The binder covered a patch of a Pseudomonas DUF2591 domain-containing protein where strands presented tryptophan, leucine and valine side chains, bordered by loops and helices bearing polar and charged groups. The starting design was a 67-residue minibinder that laid two helices across this surface.

Target sequence: MNSVELTFPIPQTREDTLDLMGVRTDNLEGEALAWAAGKAEGLDLFLEGPSGYLTNWRVFQRYSGQALVFTKRYNPHEDLSLAAPWVDSHGLAVQGPPNQVSKDVAVAGYRRNGLLNWSTGATAAIALCRALIRLKVGDIVQVPRLLLR

Starting binder sequence: MSEEQLIKELKTAKRNFKIKLKMLAFIVKQMGAGNPIVRKEGKMQAKHIKEEYEKSVKDIKEAFAKQ

Predicted structure:
């Protein structure tokens, strides 16, 4: 069953007009981490933010059906159901806390050219996001400055 | 980059480095540390982890030096 597009007049920004800043992948948090993960996945992202009482920008995904455009919140850094499929689709390994090496840090990673590349996070979702970005983009990524606090 | 941010980023890099080495040590132990093939691969992966950490530290310090 297809979702109906929400048509509220909420401010949005075009991707090509965003002021971007380089940030180390391992330091990405919150909405900036979600943005970078979605861009690494090639998703059609946009930011919704200040509208009357709202003060923060948030990441959303846009996608199309026949005559309709659908939008949804894109937050793989806090919604594991969005990040977990990368285990199968990108061959990522993940182990949440507690694990054999840490009580409070998750790890995720991949093998490339025989080398193991790990990322960490406070949760499995965060670690997966960082590992995905490192796999597909690298150790430094461009993110909208307005998503950095 | 502020001095406070420099300290935070260096601490994060070091913590990540330690976690990666511990995970590698666990994997090597599980695969049989007495096996020469396992030891050779373990040394290769440890070198990779160390080089990755050293590059991170260098990049962080250079960003701070540029202010």
């Amino acid at each position: 069953m297809n979702s109906v597009e929400l048509t509220f007049p909420i401010p949005q920004t075009r991707e090509d007009t965003l002021d971007l800043m380089g940030v180390r992948t391992d330091n990405l948090e919150g909405e900036a981490l979600a943005w970078a993960a979605g861009k690494a996945e090639g998703l059609d992202l946009f930011l919704e933010g200040p509208s009357g009482y709202l003060t923060n920008w948030r990441v959303f995904q846009r996608y199309s059906g026949q005559a309709l455009v659908f939008t949804k919140r894109y937050n793989p850094h806090e919604d594991l159901s969005l990040a977990a499929p990368w285990v199968d689709s990108h061959g990522l390994a993940v182990q949440g806390p507690p694990n054999q090496v840490s009580k409070d840090v998750a790890v995720a990673g991949y093998r490339r050219n025989g080398l193991l590349n790990w990322s960490t996070g406070a949760t499995a979702a965060i670690a997966l996001c960082r590992a995905l970005i490192r796999l597909k983009v690298g150790d430094i990524v461009q993110v909208p400055r307005l998503l950095l606090r | 980059m502020s001095e406070e941010q420099l300290i935070k980023e260096l601490k994060t890099a070091k913590r990540n480095f330690k976690i990666k080495l511990k995970m590698l040590a666990f994997i090597v132990k599980q695969m049989g540390a007495g096996n020469p093939i396992v030891r050779k691969e373990g040394k290769m992966q440890a070198k990779h982890i160390k080089e990755e950490y050293e590059k991170s530290v260098k990049d962080i310090k250079e960003a701070f030096a540029k202010q």

On the binder's first helix, E9 and N16 hydrogen-bonded to target N27 and T120, while I19, K20, K22, M23 and F26 lay along target Q100, V101, V105, V107 and W118. On the second, M44, Q45 and H48 gathered around target L115, and E41, E52 and S56 met target R111, R134 and R24, respectively. Every structure here, and every gain, loss or tie, was computed rather than measured.

Under D59E, the predicted interface became neither stronger nor weaker than that of the starting design. On the second helix, binder D59 had only grazed target R24, whereas the glutamate, one methylene longer, formed a salt bridge with it. Binder I27 also settled against target W118. These added contacts brought no clear advantage, and the starting design remained the current lead.

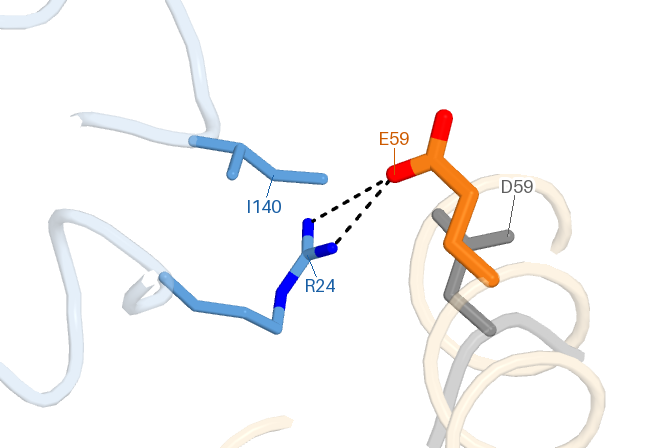
Binder D59E beside target R24 and I140, with the old side chain in gray, the new one in orange and target residues in blue. Throughout, dashed lines are the polar contacts of just the one model drawn; some don't hold up in repeat predictions, and the text doesn't count them.

The likely effect of N16S, I19M and I27L together was much weaker predicted binding. On the first helix, N16 had hydrogen-bonded to target T120, I19 had rested on target V105, and I27 had brushed target W118. The variant could not be placed reliably on the target. Serine may have been too short to keep the hydrogen bond, but none of the three substitutions was tested alone.

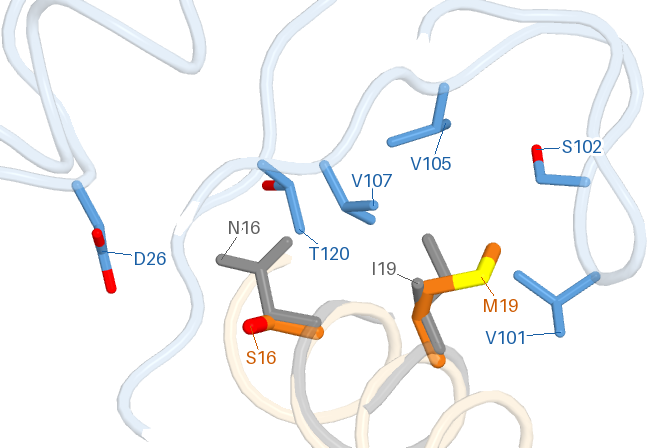
Binder I19M and N16S, overlaid on the earlier pose, with target D26, V101, S102, V105, V107 and T120.

M23S versus the current lead: far weaker in the prediction. Binder M23 had reached from the first helix to target V101, V107 and W118 at once, and with serine there no dependable binding arrangement emerged. A long, flexible, nonpolar side chain suits the space between such residues, and a small hydroxyl group probably left it unfilled.

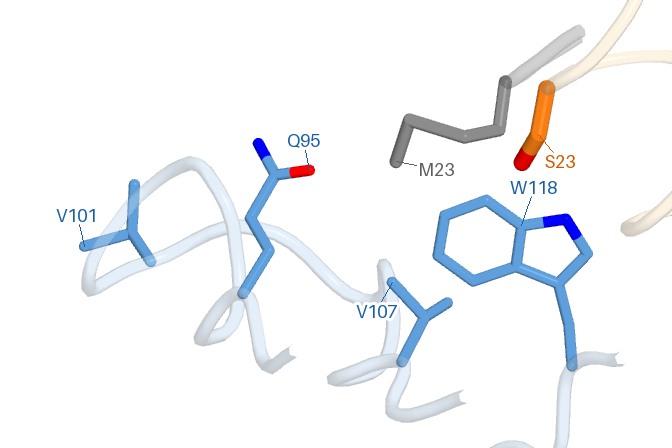
Binder M23S among target Q95, V101, V107 and W118.

F26N and D59P, when placed in the current lead, seemed highly unfavorable to modelled binding. The ring of binder F26 had lain against target Q100, while D59 had scarcely reached target R24. The variant's position on the target was uncertain. Asparagine offers less packing surface than phenylalanine, and proline tends to break a helix, so either could have been responsible.

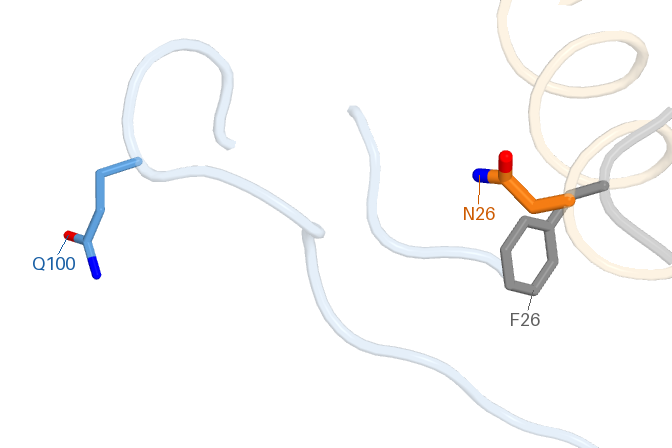
Binder F26N next to target Q100.

Computed for E9D: essentially unaltered binding to the target. Binder E9, early in the first helix, had both hydrogen-bonded to target N27 and leaned on it. The shorter aspartate kept only the hydrogen bond, which suggested that the extra packing mattered little. The substitution was not carried forward.

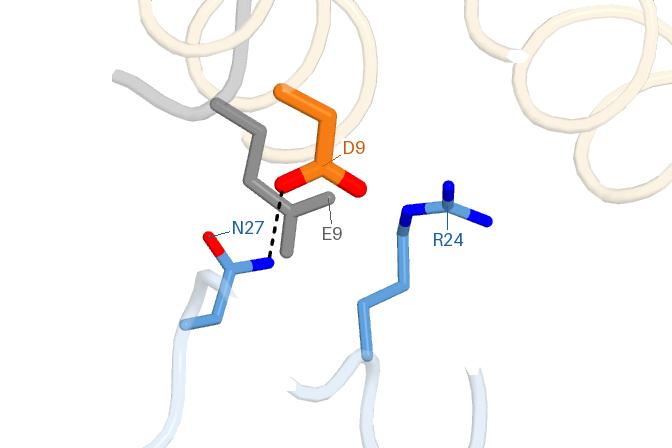
Binder E9D near target R24 and N27.

Under L6F and K22E, the modelled interface became far weaker. On the first helix, binder L6 had made no sustained contact with the target, while K22 had leaned on target V101. The model could not settle where the variant sat. Glutamate reverses the charge and offers the valine a shorter nonpolar stretch than lysine does, which may have loosened that contact, although the bulkier ring at position 6 could also have disturbed the binder's own fold.

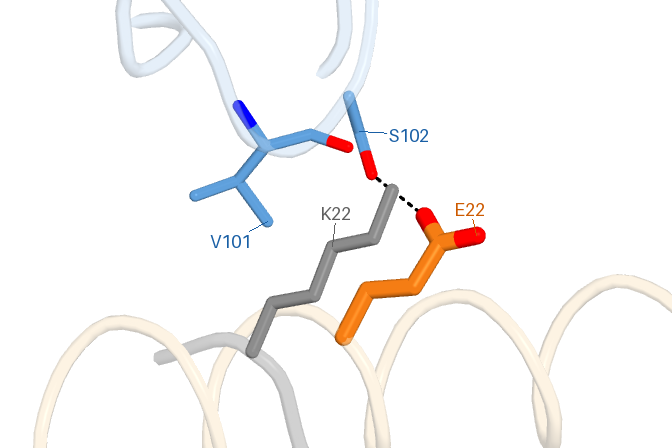
Binder K22E beside target V101 and S102.

The expected effect of E9R was a steep loss of binding. The glutamate had supplied a hydrogen bond to target N27, but the arginine variant had no trustworthy placement. Since aspartate had been tolerated, the trouble plausibly came from greater bulk or from a positive charge in the neighborhood of target R24.

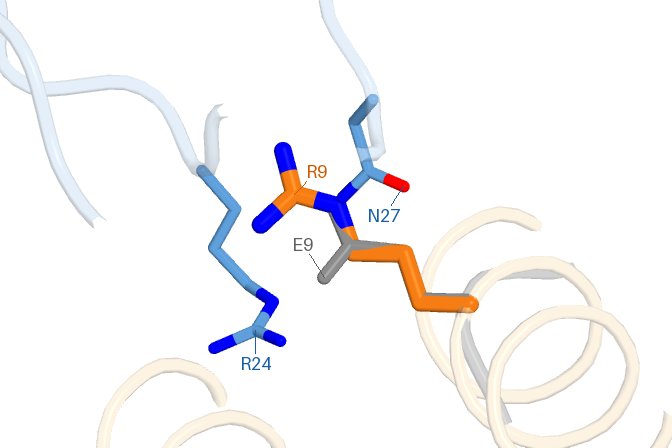
Binder E9R, superimposed on the earlier pose, with target R24 and N27.

K20Y, K22L and H48M versus the current lead: much weaker predicted binding. Binder K20 had lain on target W118 and hydrogen-bonded to its backbone, despite the like charge of target R134 nearby. K22 had rested on target V101, and H48 had covered target L115 while hydrogen-bonding to N117. No convincing complex was obtained. Any relief of charge repulsion may have been outweighed by lost hydrogen bonds or poor fit, though the three effects could not be separated.

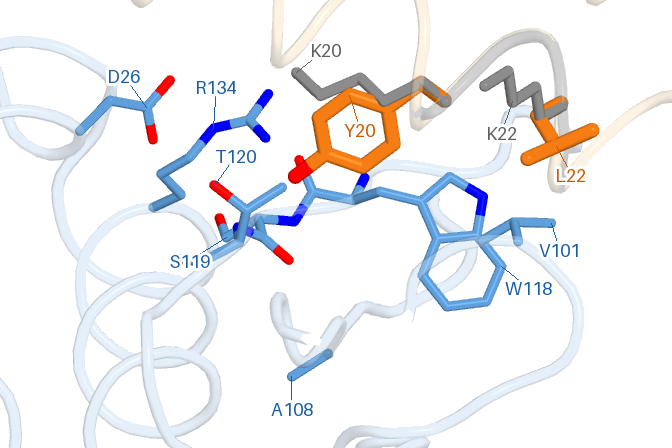
Binder K20Y and K22L, overlaid on the earlier pose, with target D26, V101, A108, W118, S119, T120 and R134.

In the model, E9A, F26Y and M44F together appeared unfavorable to binding. Alanine gave up the hydrogen bond to target N27 and hardly reached that residue. Binder Y26 still lay against target Q100, and F44 against target L115, as their predecessors had. Elsewhere, binder S56 lost its hydrogen bond to target R24. The new rings gained no new partners while polar contacts disappeared, but the decline could not be assigned to one substitution.

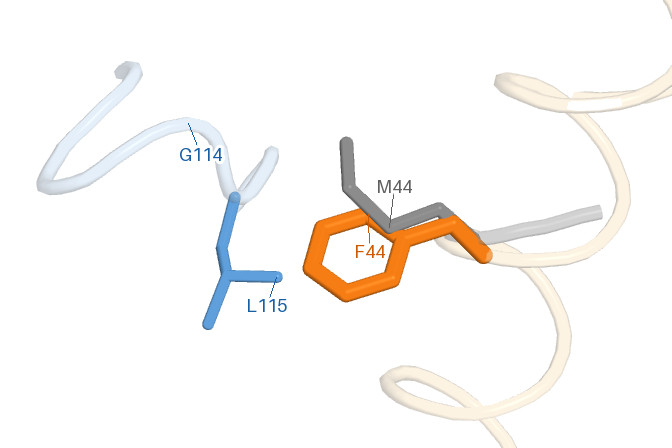
Binder M44F beside target G114 and L115.

Computed for K8N with M44Y: far weaker binding to the target. Binder K8 had made only glancing contact with target E29, whereas M44 had sat against target L115. The variant found no well-defined position. A rigid, hydroxyl-bearing ring may have fitted the leucine less well than flexible methionine, although removing a positive charge near target E29 could also have contributed.

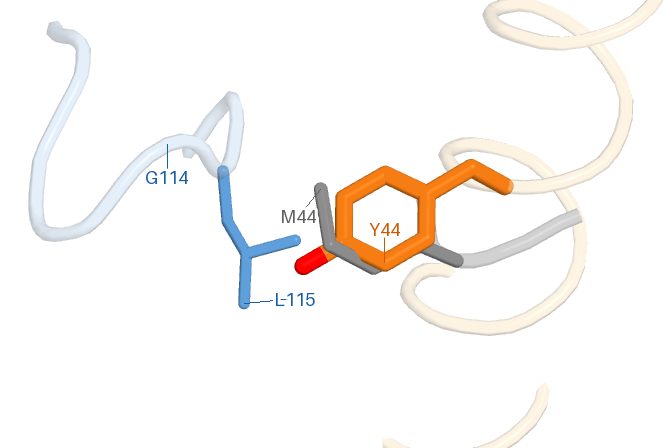
Binder M44Y beside target G114 and L115.

Under T12I, Q45N and D59E, the predicted interface became stronger, which made this variant the current lead. Binder T12 had skimmed target N27, and isoleucine lightly touched D26 as well. Binder N45 kept the glutamine's packing against target L115 and L116 and its hydrogen bond to the L116 backbone, but lost the one to G114. Binder E59 again formed a salt bridge with target R24. Because D59E alone had been neutral, the gain presumably required at least one of the other substitutions, perhaps together with that bridge.

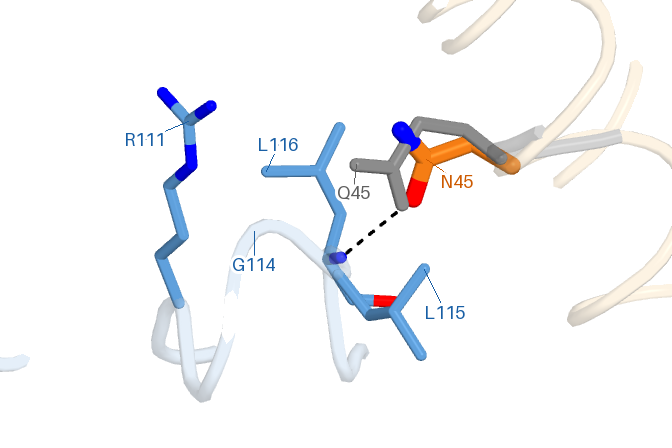
Binder Q45N with target R111, G114, L115 and L116.

The likely effect of E59K was much weaker computed binding than in the new lead. The substitution replaced the acidic partner of target R24 with a positive side chain, and the binder could no longer be located with confidence. Repulsion was a reasonable explanation, since the starting design had managed with an aspartate that made no salt bridge there.

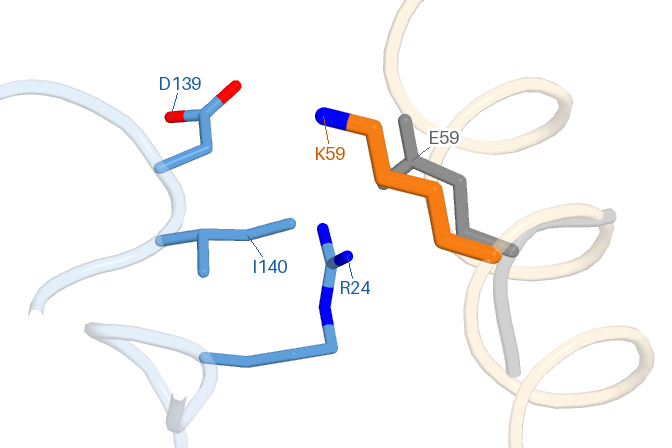
Binder E59K, overlaid on the earlier pose, with target R24, D139 and I140.

S56A versus the current lead: stronger as modelled. Binder S56, on the second helix, had hydrogen-bonded to target R24, while alanine made only faint contact with it. The contacts therefore did not explain the gain. Alanine favors helices more than serine does and may have steadied the segment carrying binder E52 and E59. S56A was kept in the current lead.

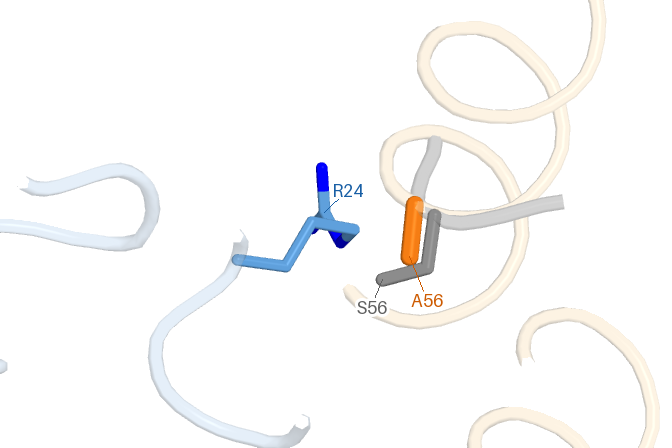
Binder S56A next to target R24.

E9N, K22F and H48F, introduced into the current lead, seemed very damaging to predicted binding, and the binder took a different pose. Binder position 9 left target N27 for Y53, and position 22 left target V101 without finding a steady partner. Binder H48 had lain on target L115 and hydrogen-bonded to N117 and the L116 backbone, whereas F48 lay against target F70 and K72. A phenylalanine side chain cannot make those hydrogen bonds, which may have helped dislodge the binder, though the other substitutions could also have done so.

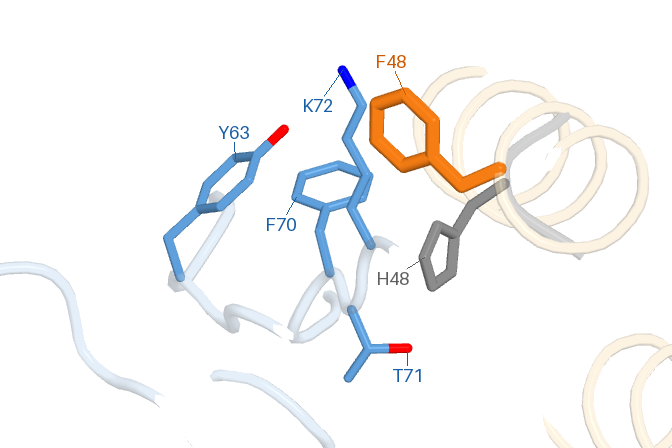
Binder H48F, with the old binder laid onto the new pose, near target Y63, F70, T71 and K72.

Computed for E41P with N45S: much weaker binding to the target. Binder E41 had no persistent target contact in this lead, while N45 held target L115 and L116 through packing and a backbone hydrogen bond. The variant yielded no reliable complex. Proline could have distorted the second helix, and serine could have fallen short of the target strand.

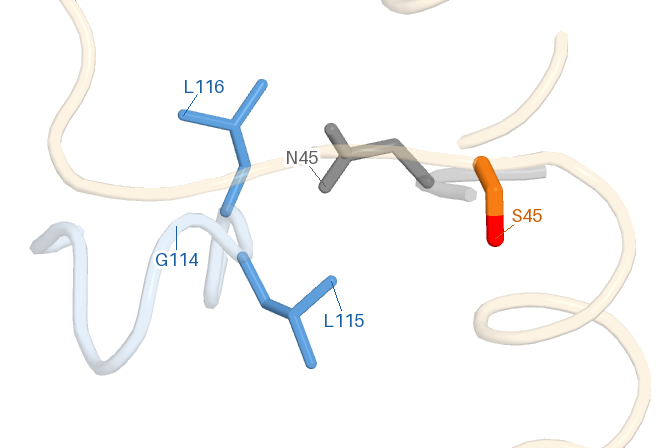
Binder N45S, superimposed on the earlier pose, with target G114, L115 and L116.

Under H48N and A56L, the interface was predicted to become far weaker. Binder H48 had engaged target L115, L116 and N117, and A56 had sat just within reach of target R24. The new placement was too uncertain to read contacts from. Asparagine can form hydrogen bonds but lacks the histidine ring, and leucine may have crowded the arginine. Every replacement of H48 had fared badly, though always alongside other substitutions.

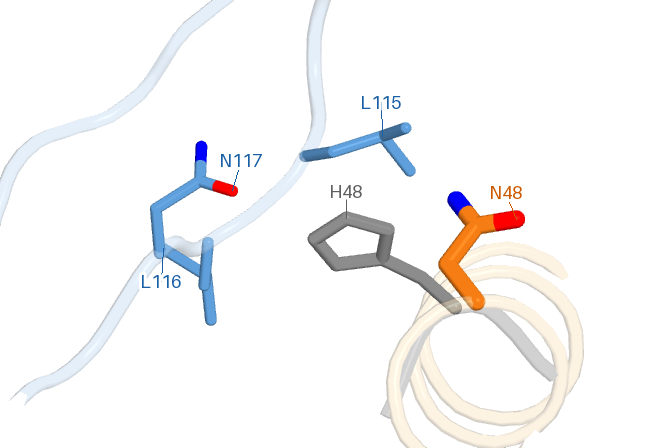
Binder H48N, overlaid on the earlier pose, with target L115, L116 and N117.

The expected effect of I27L, E41Q and E59D was weaker binding. Binder L27 rested on target W118 as isoleucine had, and Q41 brushed target G114 where glutamate had lacked a steady partner. Shortening E59 reduced its salt bridge with target R24 to a marginal contact, and binder K55 lost its salt bridge with target D139. The two missing charge pairs offered a plausible explanation, although E59D was not tested alone in this lead.

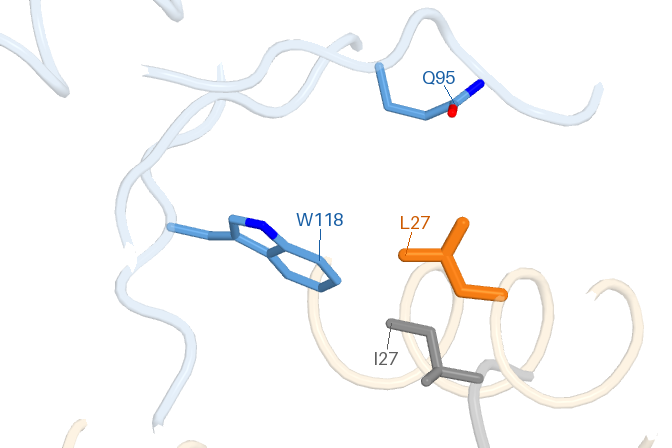
Binder I27L beside target Q95 and W118.

E9S with M31R versus the current lead: stronger predicted binding, and both were carried forward. Serine kept the hydrogen bond to target N27 while shedding the glutamate's packing against it. Binder position 31, on the first helix, had no lasting target contact as either methionine or arginine. The contacts at these positions did not account for the gain, and neither substitution could be credited separately.

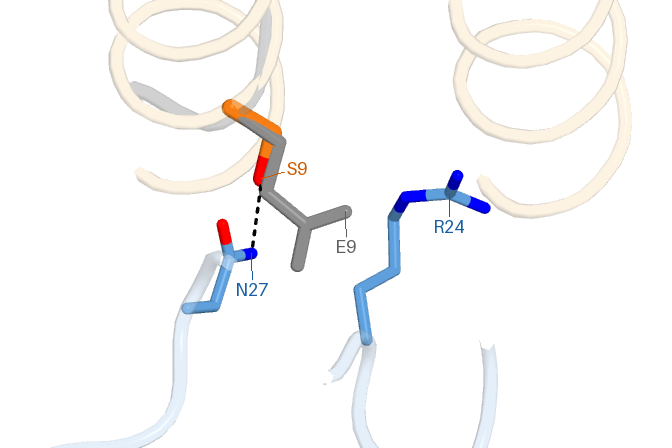
Binder E9S near target R24 and N27.

The best design overall carried E9S, T12I, M31R, Q45N, S56A and D59E. It was predicted to bind far better than the starting design, with a confidently modelled interface.

Final binder sequence: MSEEQLIKSLKIAKRNFKIKLKMLAFIVKQRGAGNPIVRKEGKMNAKHIKEEYEKAVKEIKEAFAKQ

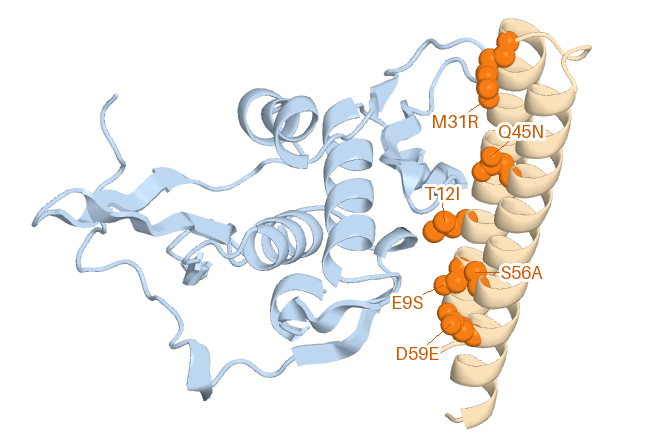
The whole final complex, with the target in pale blue, the binder in pale orange and the side chains that differ from the start as orange spheres.

The predictions favored a nonpolar center on the target's V101, V105, V107 and W118. Binder M23 had the clearest individual support as a long hydrophobic side chain, with I19, L24, I27 and I49 completing the cover and K22 and F26 lying on the neighboring target loop. Around target L115, the favored designs kept a flexible M44, an amide at position 45 and H48, whose ring both packed and hydrogen-bonded. Binder N16 and K20 added hydrogen bonds to target D26, T120 and the W118 backbone. Apart from M23, the case for these residues rested on contacts or combined substitutions.

At the rim, the predictions favored complementary charges: binder glutamates at 41, 52 and 59 faced target R111, R134 and R24, and binder K8 faced target E29. Position 9 accommodated glutamate, aspartate or serine as a hydrogen-bond partner for target N27, and position 56 did better with alanine than with serine. The clearest things to avoid were a small polar residue at 23, arginine at 9 and lysine at 59. With less certainty, the predictions also argued against prolines in the second helix, aromatic rings at 44 and replacing H48.